Student: The target is an acyl-CoA N-acyltransferase from the Hyaloscypha hepaticicola/Rhizoscyphus ericae species complex.

Target sequence: MTFSLSLATEANIPGLIAVWNSAFWQPAVQAVFPDTPTGREWRRKSFERSMKTPSQHCTHMIVTEDSAEGKEKIVAFGRWFRYGEGEFEMDWSTRWEPELPEDMKVEIVGDVFFDPMARQRSAVMGQRPHYFLEVLATDTEYQKKGLGSRLLAWICEKADSEGLELYLDAGKGAQSLYEKFGFMEQADKKDPKAVAPMLRLAKKKEE

Starting nanobody, numbered sequentially: QVQLQESGGGLVQAGGSLRLSCAASGNKSSLYKLGWYRQAPGKEREFVAAISRGGFTKYADSVKGRFTISRDNAKNTVYLQMNSLKPEDTAVYYCASARGRYWGQGTQVTVSS

Co-folded model of the target and the binder:
Amino acid sequence: MTFSLSLATEANIPGLIAVWNSAFWQPAVQAVFPDTPTGREWRRKSFERSMKTPSQHCTHMIVTEDSAEGKEKIVAFGRWFRYGEGEFEMDWSTRWEPELPEDMKVEIVGDVFFDPMARQRSAVMGQRPHYFLEVLATDTEYQKKGLGSRLLAWICEKADSEGLELYLDAGKGAQSLYEKFGFMEQADKKDPKAVAPMLRLAKKKEE
Amino acid sequence: QVQLQESGGGLVQAGGSLRLSCAASGNKSSLYKLGWYRQAPGKEREFVAAISRGGFTKYADSVKGRFTISRDNAKNTVYLQMNSLKPEDTAVYYCASARGRYWGQGTQVTVSS
Repeated sequence: MTFSLSLATEANIPGLIAVWNSAFWQPAVQAVFPDTPTGREWRRKSFERSMKTPSQHCTHMIVTEDSAEGKEKIVAFGRWFRYGEGEFEMDWSTRWEPELPEDMKVEIVGDVFFDPMARQRSAVMGQRPHYFLEVLATDTEYQKKGLGSRLLAWICEKADSEGLELYLDAGKGAQSLYEKFGFMEQADKKDPKAVAPMLRLAKKKEE
Repeated sequence: QVQLQESGGGLVQAGGSLRLSCAASGNKSSLYKLGWYRQAPGKEREFVAAISRGGFTKYADSVKGRFTISRDNAKNTVYLQMNSLKPEDTAVYYCASARGRYWGQGTQVTVSS
């Protein structure tokens, strides 16, 4: 069983949606991001826009499973953004399509899900340069094979080569994985309605 | 499906103030982010300010510090407080959705010297 890392292309978007639907199956997540034709189209437009908008500095990294027949299945992906000093904006619709379909409630998507996480990221990061690790998803049939760790190792090495901090909002049950990569919970900055804000400090280079 | 109606335009002397309103009706899911644009005679329409439902704002450099955008989500209304007005601010001001799918009819703002 061989897994390869590569940058996603627009042709990979159906695979990103499939991994998303597998990884984020929980009813509470489905209430925010429904697995409906219009909900999937909203995500497709959002992924496509980020890929077509170089100024967002968005990366989608995929993990594919190779087979003896040479066919590749997308089994995990990461989505992250690079922010320079002063570039952070709390408005989540800079990363996601601002026009929601009718089956996505703006109160739930904005007020309940995204806005609390934006507030805590603002409290933690201010305007400091950082990578923002927005999505880390692994197909449920491929979990516990170290694929999330491979994606994390990649972005951590990238951030270290650039001297940048990494920030993420850790879902329930994921904190121990992130702690292995040097992320520390920022509990004093946590929004009461959000999941755990976690920060990985930049590595210092000696002169 | 979404209707946007501006009000509050008029004639004002340089240095004065005006407050524009944009009342929105229809499908609220399309109203996450609303903004103000303006078009002076013979010029292209330009961005002025935008505000998200969460209260996150963005301004064109030319209006920062003089204009303040706000919104009342219960009333589905967005406001533009324009202070220290200059003749260069003379334009038709439009309220619009983030992707430009919905536009108001516009309201004239004229700043005399």

Tutor: The structures and effects discussed here come from a structural model, so they are plausible predictions that no measurement has checked.

Student: What does R99G do? The binder's Arg99, in CDR3, lies against the target's Pro98 and pairs with Glu97, but sits near the like-charged Arg49.

Tutor: Predicted affinity holds steady, so the starting design remains the baseline. Gly99 makes a backbone hydrogen bond to the target's Glu99. That bond and relief from repulsion may offset the lost contacts.

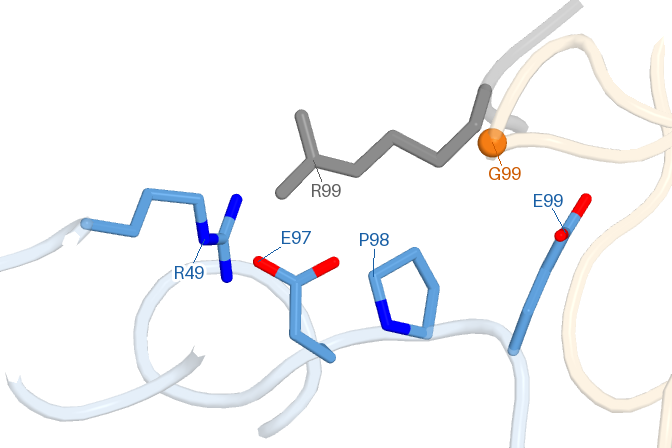
R99G beside target residues Arg49, Glu97, Pro98 and Glu99, with the old side chain gray, the new one orange and the target's residues blue. Each close-up shows one of several predicted models, with close polar atoms joined by dashes; the description keeps to bonds found in a majority of the models.

Student: And Y32F with R53I? Tyr32, in CDR1, hydrogen-bonds to the target's Asp91 and Trp92 and rests on Trp92, Ser93 and Val106. Arg53, in CDR2, touches the target's Val106 and Glu107 and salt-bridges to Asp111.

Tutor: Predicted affinity falls sharply, and no reliable pose emerges. Both mutations remove polar groups facing acidic residues, so either could be responsible.

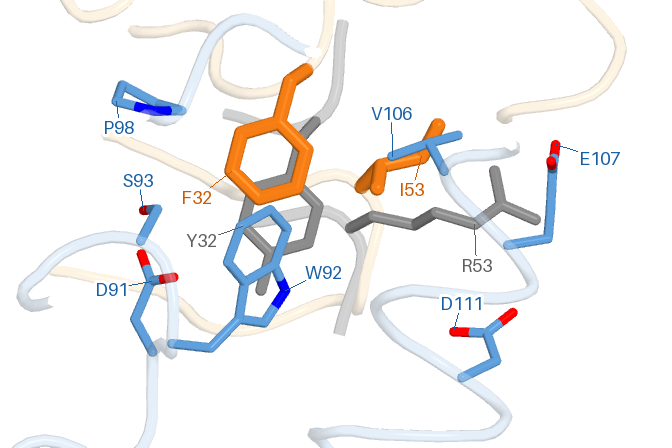
Y32F and R53I near the target's Asp91, Trp92, Val106 and Asp111.

Student: How about S30N, R53H and R101H? Ser30 grazes the target's Glu99, while Arg53 pairs with its Asp111 and Arg101 with its Glu99.

Tutor: Predicted binding is about the same, and the baseline stands. Asn30 remains peripheral, while each histidine hydrogen-bonds to the acid its arginine held. Those bonds may substitute for the salt bridges.

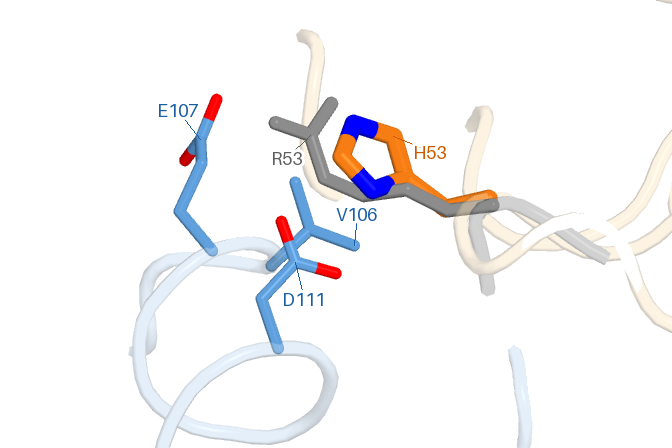
R53H with the target's Val106, Glu107 and Asp111.

Student: What of Y32D, G54A and R101V? Tyr32 lies on the target's Trp92, Gly54 skims its Asp115, and Arg101 pairs with its Glu99.

Tutor: They are predicted to destabilize the complex severely, leaving its geometry uncertain. Aspartate would put negative charge near the target's Asp91, a plausible cause, though the other mutations may contribute.

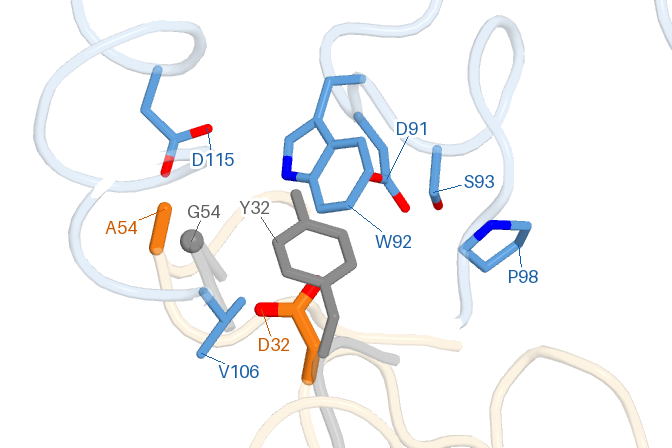
Y32D and G54A near the target's Asp91, Trp92 and Asp115.

Student: Then K33P with R99E? Lys33 forms a salt bridge with the target's Asp91, and Arg99 with its Glu97.

Tutor: Predicted affinity decreases steeply, with no dependable pose. Proline cannot donate a hydrogen bond to the target's Asp91, and glutamate might repel its Glu97.

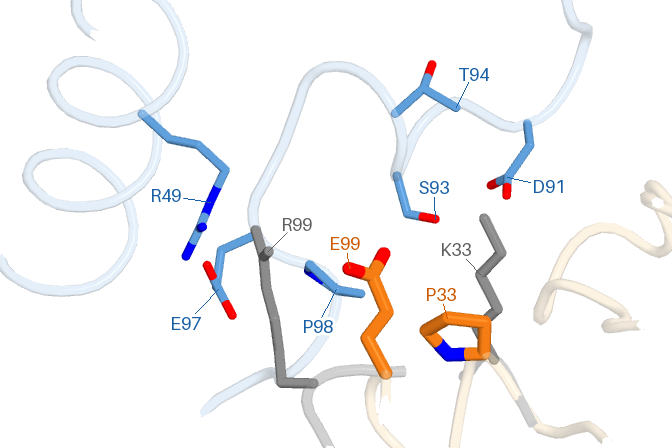
K33P and R99E, laid onto the baseline's pose, near the target's Arg49, Asp91 and Glu97.

Student: What happens with S29P, Y32T and F56V? Ser29 touches the target's Leu100 and bonds to its Met104 backbone. Tyr32 covers the target's Trp92, and Phe56 its Met90, Asp91 and Asp115.

Tutor: This mutant is predicted to impair binding greatly, and the model cannot place it reliably. Losing two aromatic rings and a backbone hydrogen bond together probably removes too much.

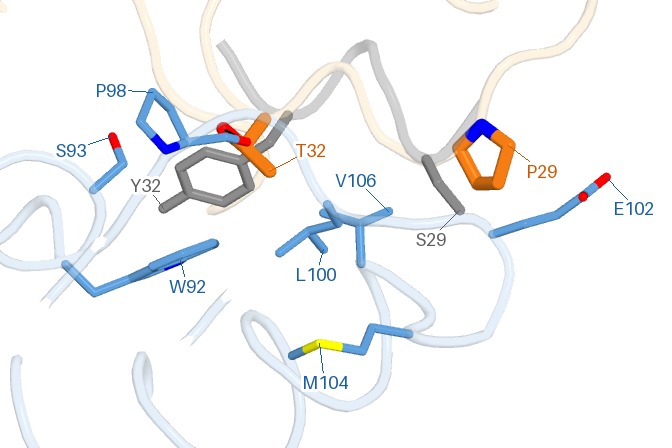
S29P and Y32T near the target's Trp92, Leu100, Met104 and Val106.

Student: And N27H, S29I and R99K? Asn27 brushes the target's Glu102, Ser29 bonds to its Met104, and Arg99 pairs with its Glu97.

Tutor: Predicted affinity drops a long way, with no convincing arrangement. Lysine preserves the charge, so I suspect isoleucine, whose side chain cannot hydrogen-bond, but nothing isolates it.

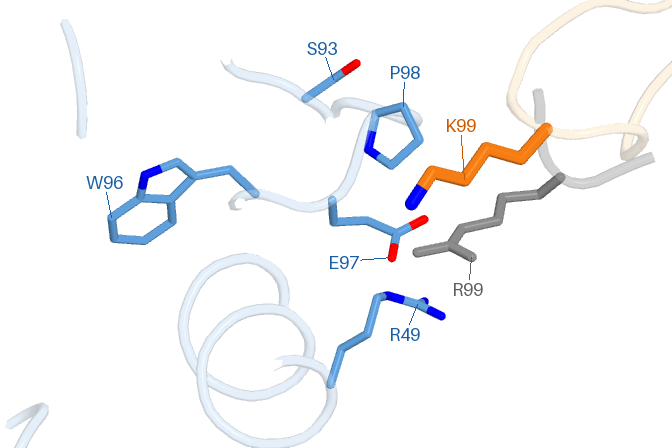
R99K, laid onto the baseline's pose, near the target's Arg49, Glu97 and Pro98.

Student: What about Y32Q with F56L? The original rings lie on the target's Trp92 and Met90, respectively.

Tutor: The pair is predicted to destabilize the complex strongly, and the pose is unresolved. Glutamine stays polar and leucine hydrophobic, but perhaps neither replaces a broad, flat ring.

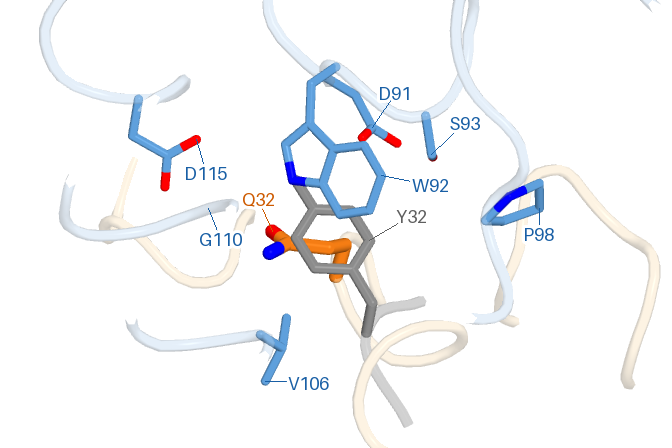
Y32Q near the target's Asp91, Trp92, Ser93 and Val106.

Student: Suppose we take Y32S and R101G, replacing the ring on the target's Trp92 and the arginine on its Glu99?

Tutor: Predicted affinity falls, and no trustworthy pose remains. Serine has a hydroxyl but probably lacks tyrosine's reach, while glycine gives up a salt bridge.

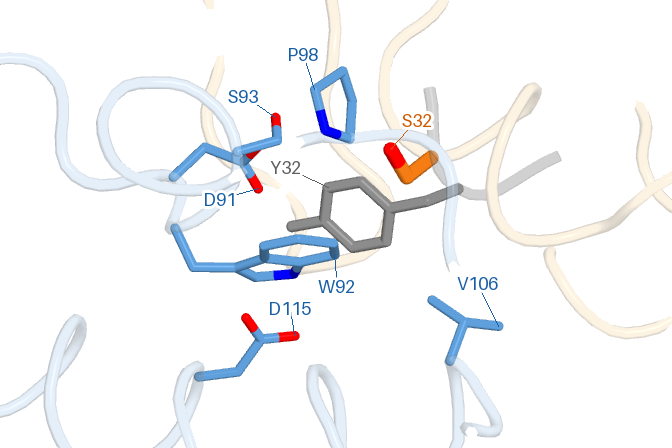
Y32S near the target's Asp91, Trp92 and Val106.

Student: What does R53S do alone? Arg53 runs past the target's Val106 and Glu107 to Asp111.

Tutor: It is predicted to impair binding, leaving the placement doubtful. Since histidine was tolerated in a combination, serine's problem may be shortness more than lost charge.

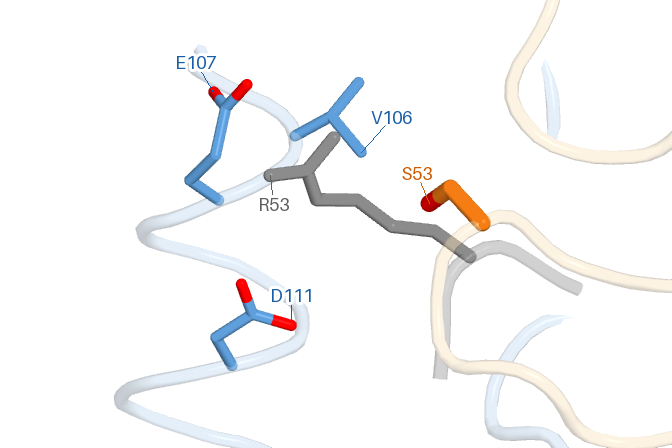
R53S beside the target's Val106, Glu107 and Asp111.

Student: And R53S with R99V, at the arginines facing the target's Asp111 and Glu97?

Tutor: Predicted affinity decreases heavily, again without a settled pose. Valine seems to add a penalty. Glycine there was neutral, so the lost salt bridge to the target's Glu97 is unlikely to explain it fully.

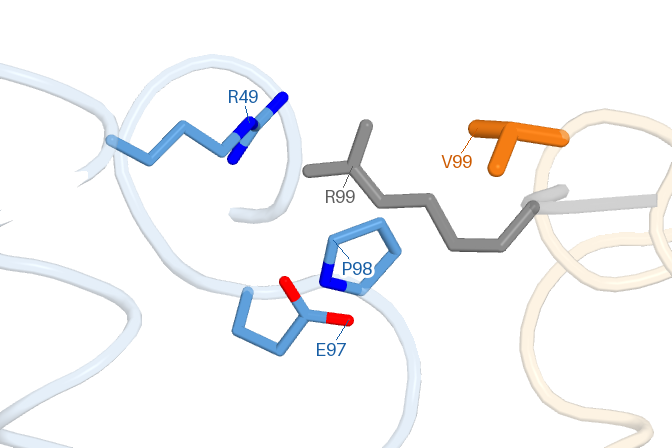
R99V near the target's Arg49, Glu97 and Pro98.

Student: How does R53P fare, at that same contact with the target's Asp111?

Tutor: It is predicted to impair binding severely, and no clear pose forms. Proline offers that acid no partner and may also distort CDR2.

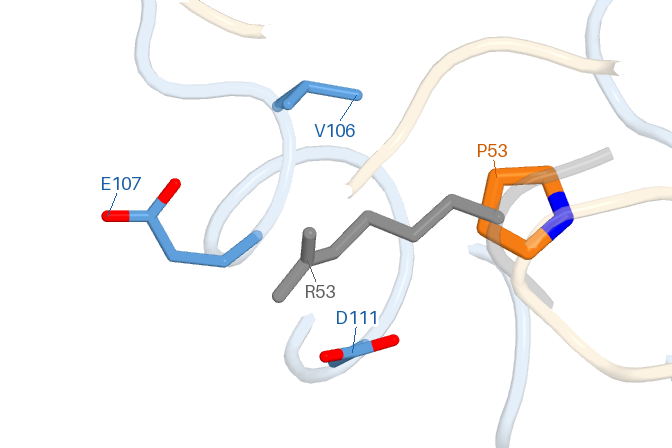
R53P beside the target's Val106, Glu107 and Asp111.

Student: What about S29N? Ser29 sits against the target's Leu100 and hydrogen-bonds to its Met104 backbone.

Tutor: Predicted affinity rises, and this mutant becomes the baseline. Asn29 bonds to the target's backbone at Leu100, Pro101, Met104 and Val106. Its amide both donates and accepts hydrogen bonds, which probably suits this loop. Elsewhere, Ser30 gains a bond to the target's Glu99, and Phe56 reaches its Ala118.

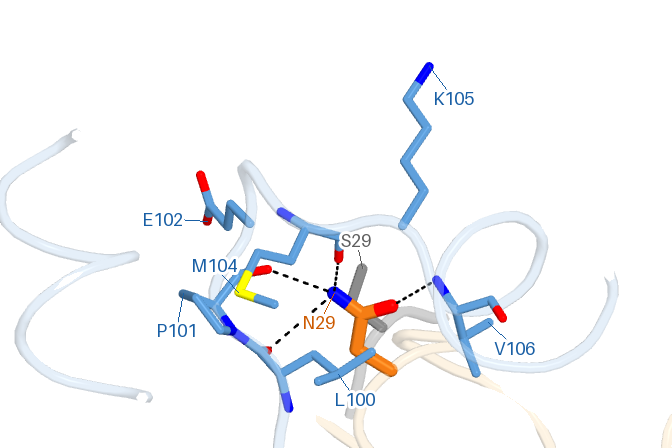
S29N among the target's Leu100, Pro101, Met104 and Val106.

Student: From there, S30N with F56L? Ser30 now bonds to the target's Glu99, and Phe56 spans its Met90, Asp91, Asp115 and Ala118.

Tutor: Predicted affinity falls far below the baseline. Asn30 loses the bond, and Leu56 keeps only the target's Met90. An earlier mutant tolerated S30N, which points toward the missing ring, although the background differed.

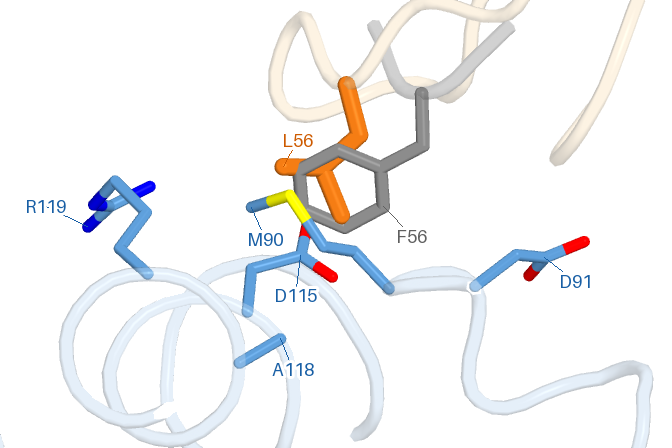
F56L near the target's Met90, Asp91, Asp115 and Ala118.

Student: And N29L with R53K? Asn29 holds the target's loop backbone, while Arg53 touches its Val106 and pairs with Asp111.

Tutor: They are predicted to destabilize the complex greatly. Leu29 touches the target's Leu100 and Val106 but makes no hydrogen bonds. Lys53 keeps the salt bridge and loses the Val106 contact. The missing backbone bonds look the likelier cause.

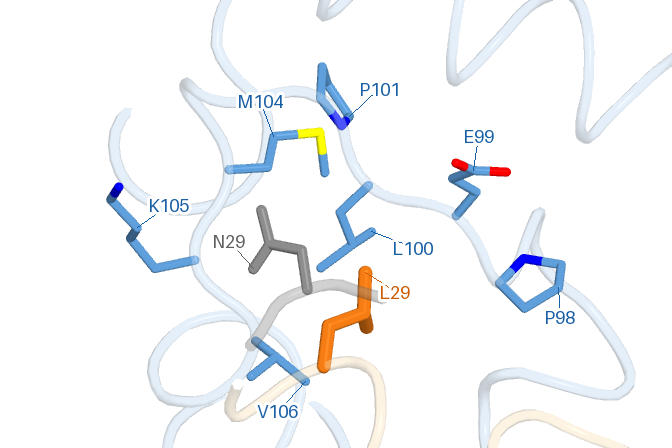
N29L among the target's Leu100, Pro101, Met104 and Val106.

Student: What of K33S, A98T and R101H? Lys33 pairs with the target's Asp91, Ala98 rests on its Pro98, and Arg101 pairs with its Glu99.

Tutor: Together they are predicted to improve binding, and all three enter the baseline. Ser33 hydrogen-bonds to the target's Asp91, Thr98 stays on its Pro98, and His101 only skims its Glu99. Tyr32 switches a bond from the target's Asp91 to Asp115, and Arg53 gains a salt bridge to Glu107. The interface may settle better, but no single mutation can be credited.

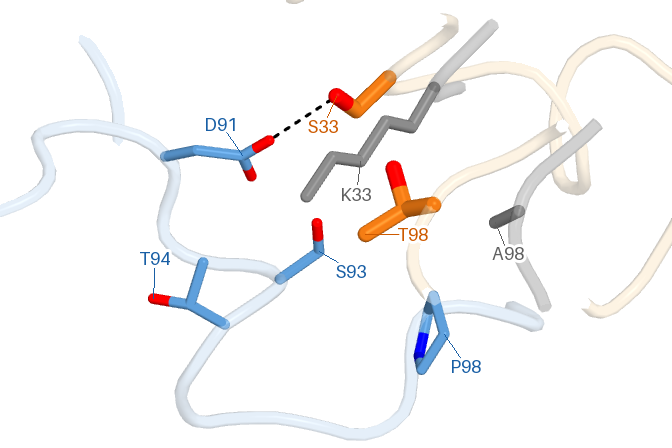
K33S and A98T near the target's Asp91, Ser93, Thr94 and Pro98.

Student: And T98I with R99G? Thr98 lies on the target's Pro98, while Arg99 now touches its Thr94 and remains near Arg49.

Tutor: Predicted affinity increases, so both are kept. The new residues make little contact, but His101 gains a backbone hydrogen bond to the target's Glu99, while Ser30 loses its bond there. Removing repulsion from the target's Arg49 may help, though R99G alone was neutral earlier, so the contacts leave the gain partly unexplained.

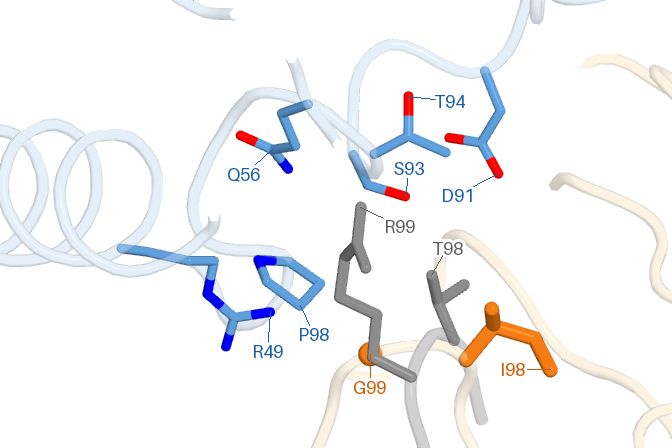
T98I and R99G near the target's Arg49, Thr94 and Pro98.

Student: Which design is best overall?

Tutor: This last mutant, with predicted binding far better than at the start and a confidently modelled interface. It carries S29N, K33S, A98I, R99G and R101H.

Final sequence: QVQLQESGGGLVQAGGSLRLSCAASGNKNSLYSLGWYRQAPGKEREFVAAISRGGFTKYADSVKGRFTISRDNAKNTVYLQMNSLKPEDTAVYYCASIGGHYWGQGTQVTVSS

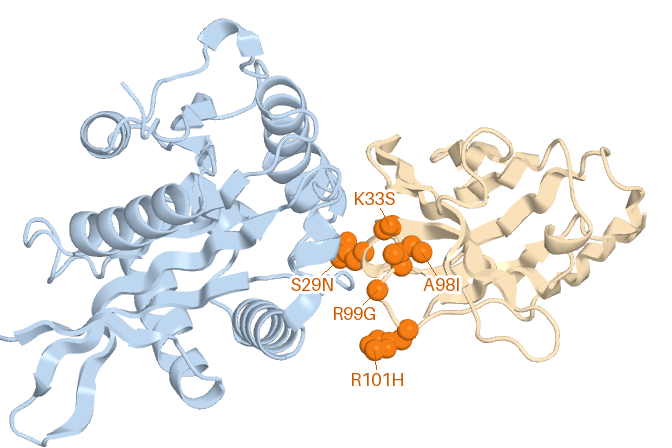
The final complex, with the target pale blue, the binder pale orange and side chains that differ from the start as orange spheres.

Student: So what does this target want from a binder?

Tutor: The predictions favor asparagine at binder position 29, bonding to the target's backbone around Leu100 to Val106. They favor Tyr32 against the target's Trp92 and Val106, and Phe56 across its Met90, Asp115, Ala118 and Arg119, although those rings were only replaced in combinations. Position 53 seems to need a polar side chain that reaches the target's Asp111, such as arginine or perhaps histidine.

Around that core, the binder's Lys28, Ser33 and Lys58 meet the target's Glu107, Asp91 and Glu89. Despite this acidic surface, positive charge appears dispensable at binder positions 33, 99 and 101. The predictions argue against serine or proline at 53 and, less directly, against hydrophobic residues at 29 and losing either ring.